Side-chain variants of a nanobody designed against an integrase

The target was an integrase from Pseudomonadota: MVLNEVFGLLKSIGAVRSESEFSKDWLGRSECYLRSLRFVGTEPSISTIAVCASKLQHYGKRMCATHEHEYLGKRFLSLAEQCHAYINSTAEQTWMASL

The starting binder was a nanobody, numbered sequentially along its chain: QVQLVESGGALVQPGGSLRLSCAASGFTFSNSIMRWYRQAPGKEREWVATIFGGDGETAYEDSVKGRFTISRDDARNTVYLQMNSLKPEDTAVYYCAKDEKLHIGGGIRHSWGQGTQVTVSS

The predicted pose of the binder on its target:
């Protein structure tokens, strides 16, 4: 799941310290959001993935402006592209199922 | 209570080699990005090298590329900087750093060690 990769990267740079902090501060959901998804066996909402993608793009674009942070910025932008692919795939499944 | 303790700084002649160490504690070292910075007298602190947790990928400032090697030992919670072909321009206090916070403008705040002095002179 793309959100696990995002969490791991953010933890590696100290942007979040725990999964609860990631759910609350990065995703803007309850602190148990990711644990609840695993417990119930459900996928994250499209809106949650969209917020995550927007944040990754925001920081990634700014990091790419300097040599010091360029490599990390490219990782952020790559994860944002994965979020967008997830959104598009999920949306296609939804409207195709209604045919 | 992040602690970073640099050691290994010394006086060396031009063309010499030196290995710096940074002992880390107070955080999960194996998944953290670790960096080296340096500060020459009267100058701002500048980035030297970075090593990622997990895949261990590395990046270097252009002036040290090919001469300096950053590495890590996750079992000992230690990051190293191997410095070869040292030049007088490398004279500085060298700091180990751990990324702490991501600011909205894309900057990263760090936790710093106390630094270790490297002097390259004939």
């Amino acid at each position: 799941m793309v959100l696990n990769e995002v969490f791991g990267l953010l933890k590696s740079i100290g942007a979040v310290r725990s999964e609860s902090e990631f759910s609350k501060d990065w995703l803007g959901r309850s602190e148990c959001y990711l644990r609840s998804l695993r417990f119930v066996g459900t996928e994250p909402s499209i809106s949650t993935i969209a917020v995550c993608a927007s944040k990754l793009q925001h920081y990634g674009k700014r990091m790419c402006a300097t040599h010091e942070h360029e490599y990390l910025g490219k990782r952020f932008l790559s994860l944002a592209e994965q979020c967008h692919a997830y959104i598009n795939s999920t949306a296609e499944q939804t409207w195709m199922a209604s045919l | 209570q992040v602690q970073l303790v640099e050691s290994g700084g010394a006086l060396v002649q031009p063309g010499g080699s030196l290995r710096l160490s940074c002992a880390a504690s107070g955080f999960t070292f194996s998944n953290s990005i670790m960096r080296w910075y340096r500060q020459a007298p009267g100058k701002e602190r500048e980035w030297v090298a970075t090593i990622f947790g997990g895949d261990g990928e590395t990046a270097y400032e252009d002036s040290v590329k090919g001469r300096f090697t950053i590495s890590r030992d996750d079992a000992r919670n230690t990051v190293y900087l191997q410095m070869n072909s040292l030049k007088p321009e490398d004279t500085a206090v060298y700091y180990c750093a751990k990324d702490e916070k991501l600011h909205i403008g894309g900057g990263i705040r760090h936790s710093w060690g106390q630094g270790t002095q490297v002097t390259v002179s004939s």

All structures and all gains, losses and neutral effects were computed, not measured.

The first mutant, D99E+G106A, altered the binder's CDR3, where neither original residue had assignable contacts because the starting design could not be placed reliably on the target. The edits were predicted to weaken binding, and the start remained the parent, the best design so far. The mutant's placement was also uncertain, leaving the loss unexplained.

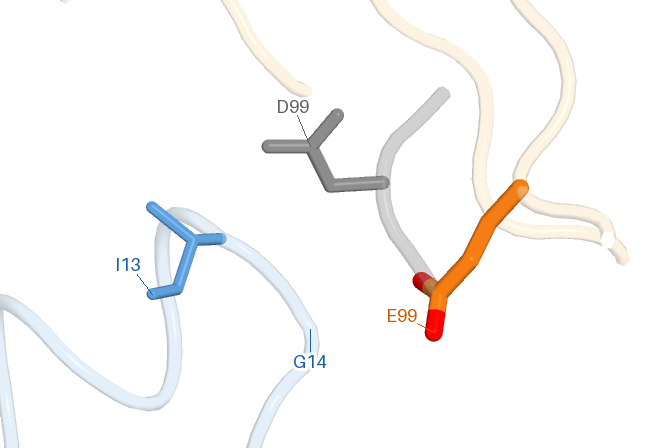
Binder edit D99E near target I13 and G14, with the old side chain gray, the new one orange and target residues blue. The close-ups each come from a single predicted structure, whose polar contacts are dashed; the discussion ignores those that don't recur across predictions.

I104P replaced a CDR3 isoleucine whose contacts were likewise unknown. It was predicted to benefit binding, and this mutant became the parent. The complex now had a defined arrangement, with binder P104 grazing target H58, Y59 and R62. With so little contact, proline probably helped by restricting the shape of the loop.

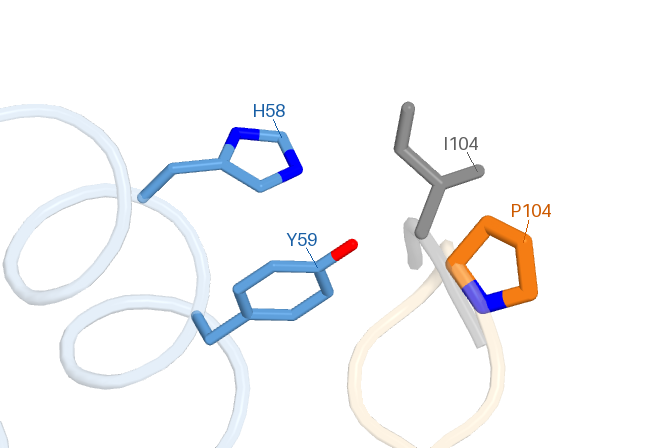
Binder edit I104P beside target H58 and Y59.

D55I+L102F removed a CDR2 salt bridge to target R75 and enlarged a CDR3 leucine that rested against target I13, A15, Y59, M63 and F76. Modelled recognition deteriorated sharply. No reliable complex emerged; the lost charge pair, crowding by phenylalanine or both may have been responsible.

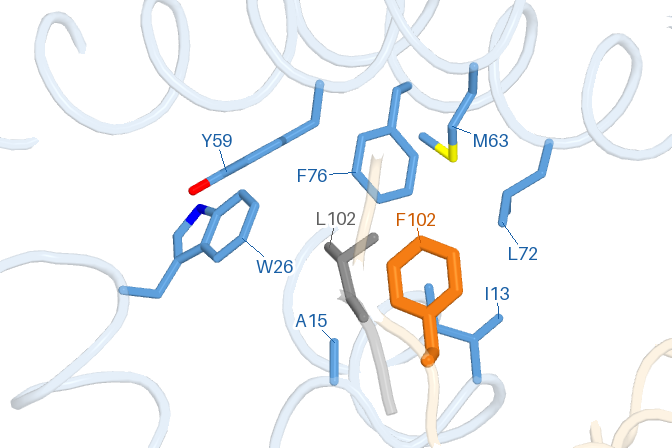
Binder edit L102F among target I13, A15, Y59, M63 and F76.

D55K+K101L reversed the charge facing target R75 and replaced a CDR3 lysine whose backbone hydrogen-bonded to that of target I13. The mutant was expected to bind far less tightly than the parent. Its placement was uncertain, and although lysine could repel target R75, this pair did not separate the two effects.

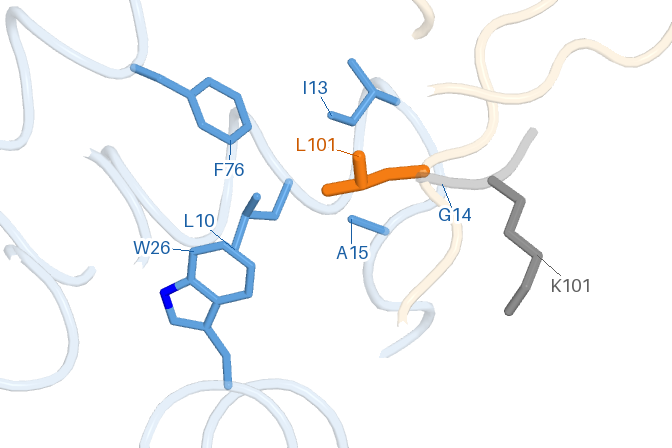
Binder edit K101L near target I13, G14 and A15.

N31E+I33S changed CDR1, where asparagine had brushed target S12 and isoleucine had lain against target I13. The pair greatly boosted predicted affinity and was carried forward. Binder E31 formed a salt bridge with target K11, while binder S33 nestled against target S12 and hydrogen-bonded to it, including backbone to backbone. Elsewhere, binder R35 and E57 gained hydrogen bonds to target H69 and Y71, respectively, and binder F52 reached target L9. Binder E57 lost its salt bridge to target R75, and binder L102 its packing against target I13. A small polar residue and a complementary charge plausibly seated CDR1 better on this helix, although neither edit was tested alone.

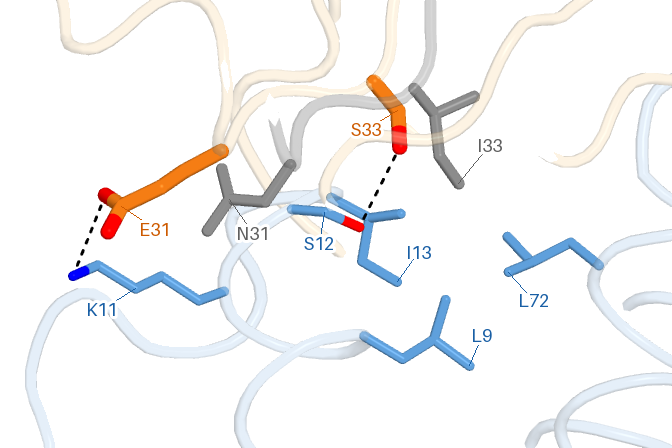
Binder edits N31E+I33S beside target K11, S12 and I13.

In E100L+L102I, the original CDR3 glutamate had skimmed target I13 and G14, and the leucine had contacted target A15, Y59, M63 and F76. The computed interaction lost much of the parent's strength. No dependable arrangement was found. Isoleucine branches closer to the backbone and may have fitted this hydrophobic patch poorly, but removing the acid could also have disturbed the loop.

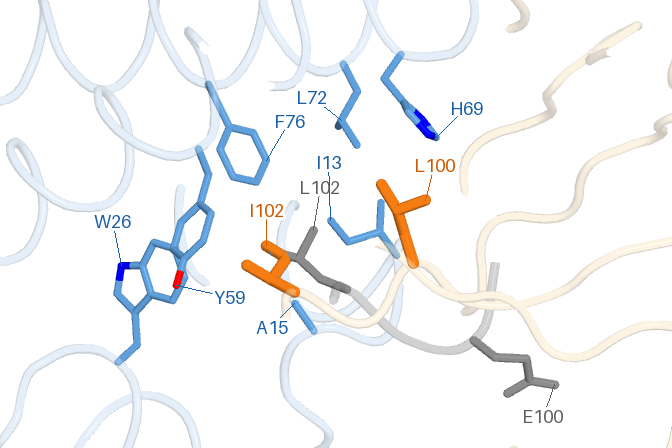
Binder edits E100L+L102I with target I13, A15, Y59 and F76.

P104E replaced the CDR3 proline at the edge of target H58, Y59 and R62. The prediction was that it weakened binding. Glutamate kept the same light contacts and formed no salt bridge with target R62, consistent with proline contributing through backbone shape.

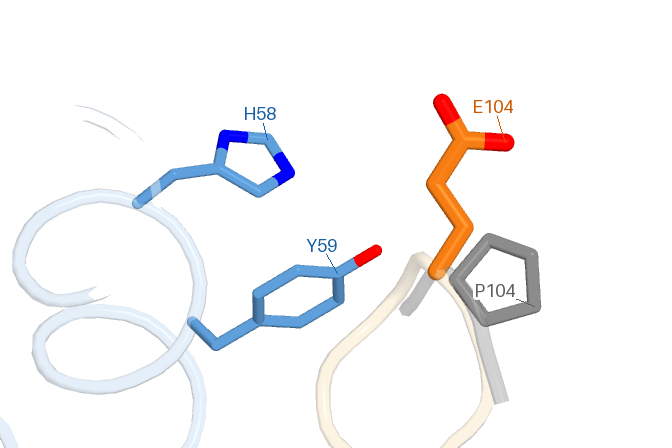
Binder edit P104E beside target H58 and Y59.

D99W+K101T altered CDR3 residues that both met target I13, the aspartate by packing and the lysine through a backbone hydrogen bond. The pair was predicted to be highly detrimental. Binder W99 contacted target I13 and L72, binder I108 lost both, and binder T101 no longer made the backbone bond. Tryptophan may have displaced I108. New links from binder S33 to the target S12 backbone and from binder R35 to target E68 apparently did not compensate.

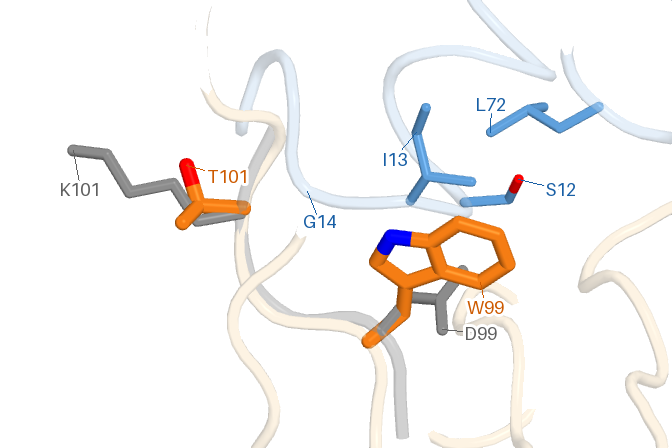
Binder edits D99W+K101T near target I13, G14 and L72.

S32L+D99W combined the same replacement of the aspartate beside target I13 with an edit to a CDR1 serine that just reached target S12. Predicted recognition deteriorated markedly. Binder L32 packed against target S12, and the contact changes at binder S33, R35, W99 and I108 repeated those of the preceding mutant. The recurrence suggested that tryptophan competed with I108, although it was never tested alone.

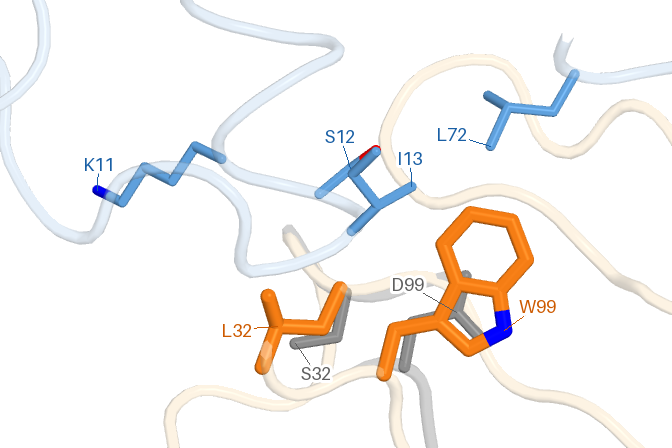
Binder edits S32L+D99W near target S12, I13 and L72.

D99Y+G106V enlarged both the aspartate against target I13 and a CDR3 glycine lying loosely along target Y59, R62, M63 and H69. The mutant was expected to bind much less tightly than the parent. It could not be positioned with confidence, possibly because the loop lacked room for the added bulk or needed glycine's flexibility.

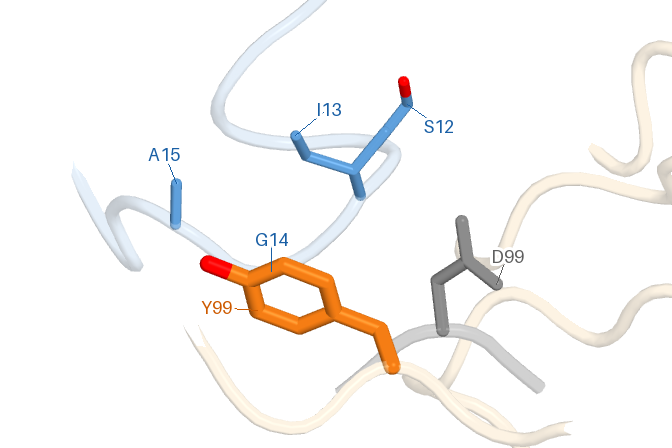
Binder edit D99Y beside target S12, I13, G14 and A15.

G53R replaced a CDR2 glycine in marginal contact with target S12. This single edit severely compromised predicted affinity. No reliable complex remained to inspect, but a long, positively charged side chain may have been hard to accommodate so near the target helix.

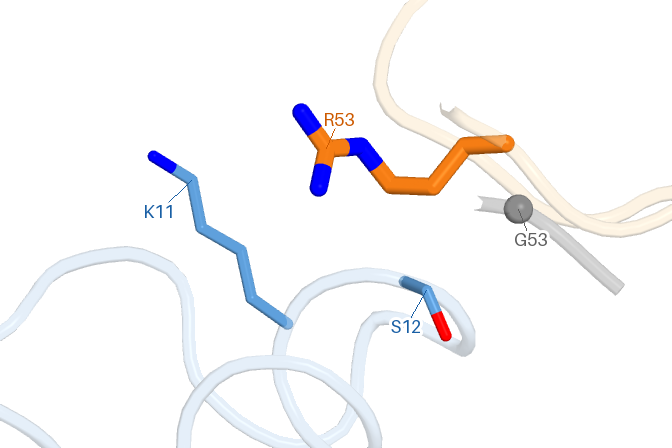
Binder edit G53R near target K11 and S12.

S33L+F52W replaced the CDR1 serine bonded to target S12 and a CDR2 phenylalanine seated against target L9, Y71, L72 and R75. The modelled interaction was far weaker than the parent's. Its geometry was unresolved. Leucine lacks serine's hydroxyl and tryptophan needs more room than phenylalanine, so either could have spoiled the fit.

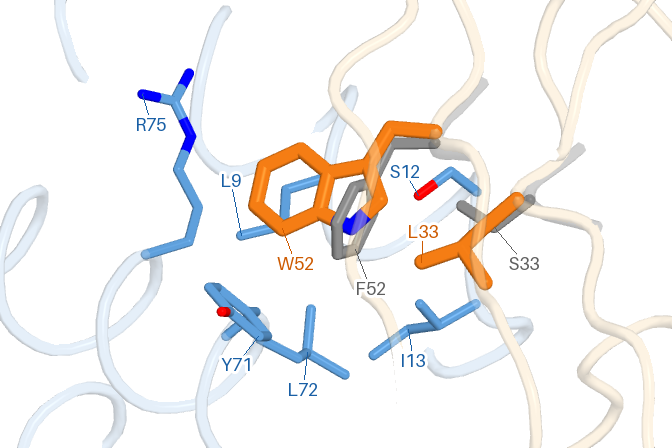
Binder edits S33L+F52W among target L9, S12, Y71, L72 and R75.

G53N+D99R changed the glycine bordering target S12 and the aspartate resting on target I13. The edits were predicted to weaken binding greatly. The new contacts could not be assigned reliably. Both residues grew, as in the earlier edits at these positions, making crowding plausible, though charge reversal may also have contributed.

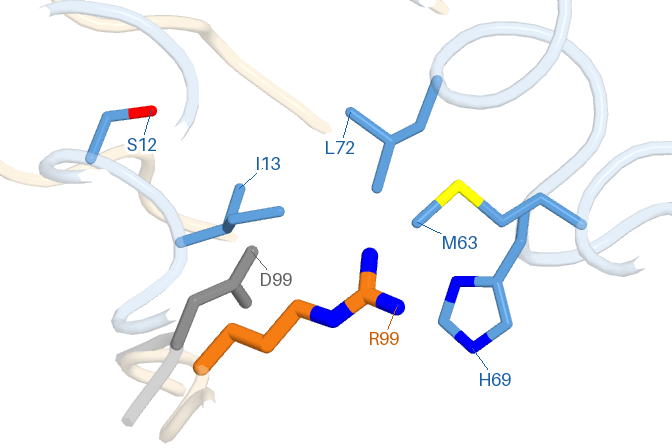
Binder edit D99R, laid onto the parent's pose, near target S12, I13, M63, H69 and L72.

K101L, now made alone, replaced the lysine that shared a backbone hydrogen bond with target I13. It was predicted to be strongly detrimental. The mutant had no trustworthy placement, and the parent's contacts did not explain why, since leucine can make the same backbone bond. This edit may therefore have contributed to the earlier result for D55K+K101L.

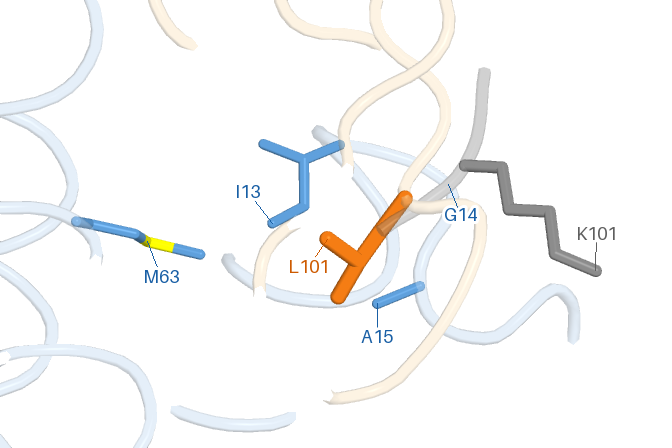
Binder edit K101L with target I13, G14, A15 and M63.

S33N+D99S exchanged the serine hydrogen-bonded to target S12 and the aspartate against target I13 for other polar residues. Computed recognition fell steeply. No well-defined complex resulted, suggesting that polarity alone was insufficient at one or both positions.

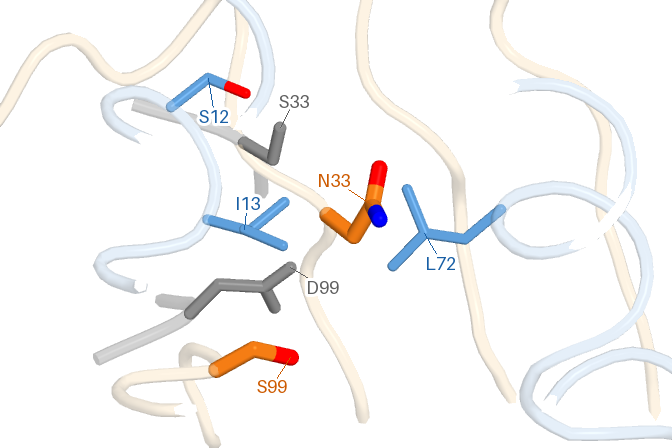
Binder edits S33N+D99S near target S12, I13 and L72.

S32Y+G105Q enlarged a CDR1 serine and a CDR3 glycine that had grazed target S12 and R62, respectively. The mutant was expected to bind far less tightly than the parent. Binder Y32 only skirted target K11, S12 and G14, and binder Q105 remained at the fringe of target R62. Binder S33 traded packing against target S12 for a hydrogen bond to its backbone, binder R35 lost its bond to the target E68 backbone, and binder E61 met target H67. These modest shifts did not clearly explain so large a loss.

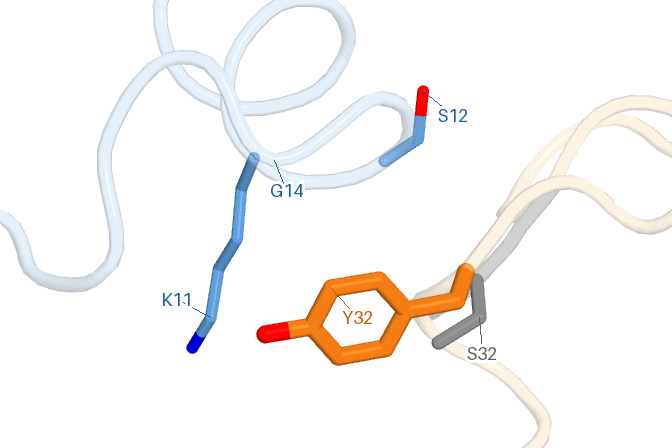
Binder edit S32Y beside target K11, S12 and G14.

G107S added a small side chain where CDR3 lightly touched target H69. It left predicted affinity about the same, and the parent was retained. Serine made the same slight contact, while binder R35 lost its hydrogen bond to the target E68 backbone, which thus appeared dispensable.

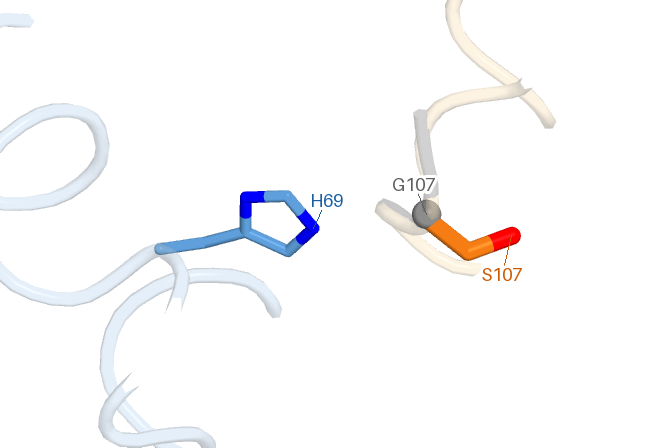
Binder edit G107S next to target H69.

H103L+G105D altered CDR3 residues in glancing contact with target Y59 and R62, respectively. The computed interaction gained strength, and this mutant became the parent. Both new residues still touched those partners only lightly. Binder L102 exchanged target F76 for W26, binder S33 gained a hydrogen bond to the target S12 backbone, and binder R35 lost its bond to the target E68 backbone. Attraction between aspartate and target R62, short of a salt bridge, or a resettling of the loop may have helped; the two edits were not separated.

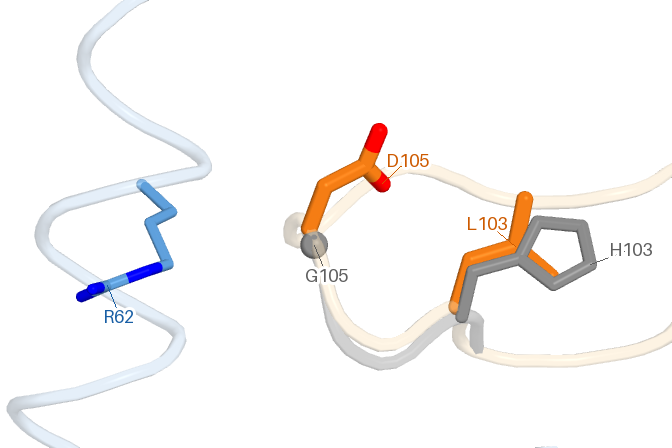
Binder edits H103L+G105D near target R62.

E100D+L102F shortened the glutamate bordering target I13 and G14 and enlarged the leucine lying against target A15, W26 and Y59. The pair was predicted to weaken binding. Binder D100 remained peripheral, whereas binder F102 made backbone hydrogen bonds with target I13 and G14 and contacted target I13, A15, Y59, M63 and F76. However, binder R35 lost its hydrogen bond to target H69, and binder I108 its packing against target L72. The local gains may have come at the expense of the neighboring interface.

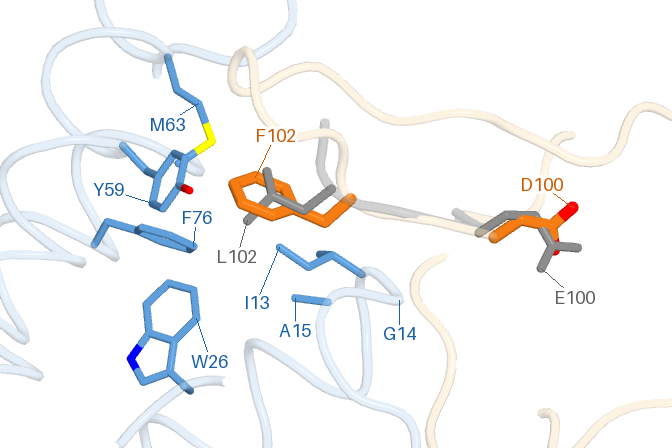
Binder edits E100D+L102F among target I13, G14, A15, W26 and Y59.

The best design overall carried N31E+I33S+H103L+I104P+G105D, had a confidently modelled interface and was predicted to bind far better than the start. Its sequence was: QVQLVESGGALVQPGGSLRLSCAASGFTFSESSMRWYRQAPGKEREWVATIFGGDGETAYEDSVKGRFTISRDDARNTVYLQMNSLKPEDTAVYYCAKDEKLLPDGGIRHSWGQGTQVTVSS

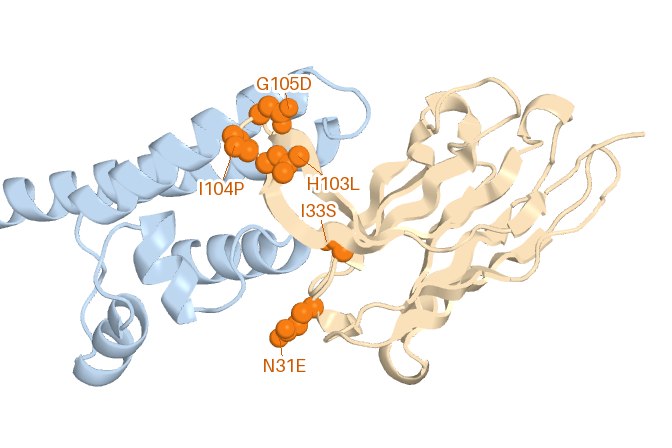
The whole final complex, with the target pale blue, the binder pale orange and side chains differing from the start as orange spheres.

Taken together, the predictions favored a binder that met target K11 and S12 with an acid at position 31 and a small hydrogen-bonding residue at 33. In CDR2, the favored design placed aromatic F52 against target L9, Y71, L72 and R75, acidic D55 against target R75, and E57 and A59 against target Y71. Binder R35 and framework Y37 hydrogen-bonded to target H69 and E68, respectively, while framework W47 covered target H67 and E68. In CDR3, compact D99 met target I13, aliphatic L102 covered target A15, W26 and Y59, and aliphatic I108 lay against target I13, H69 and L72. The predictions also favored lysine at binder position 101, proline at 104 and the combination of leucine at 103 with aspartate at 105.

Single edits argued against arginine at binder position 53, leucine at 101 and glutamate at 104. Paired edits argued, less specifically, against bulk at 32, 33, 52, 99 and 106, loss of the acid at 55, and replacement of E100 or L102. Larger side chains that gained contacts of their own were not favored when established contacts elsewhere were lost.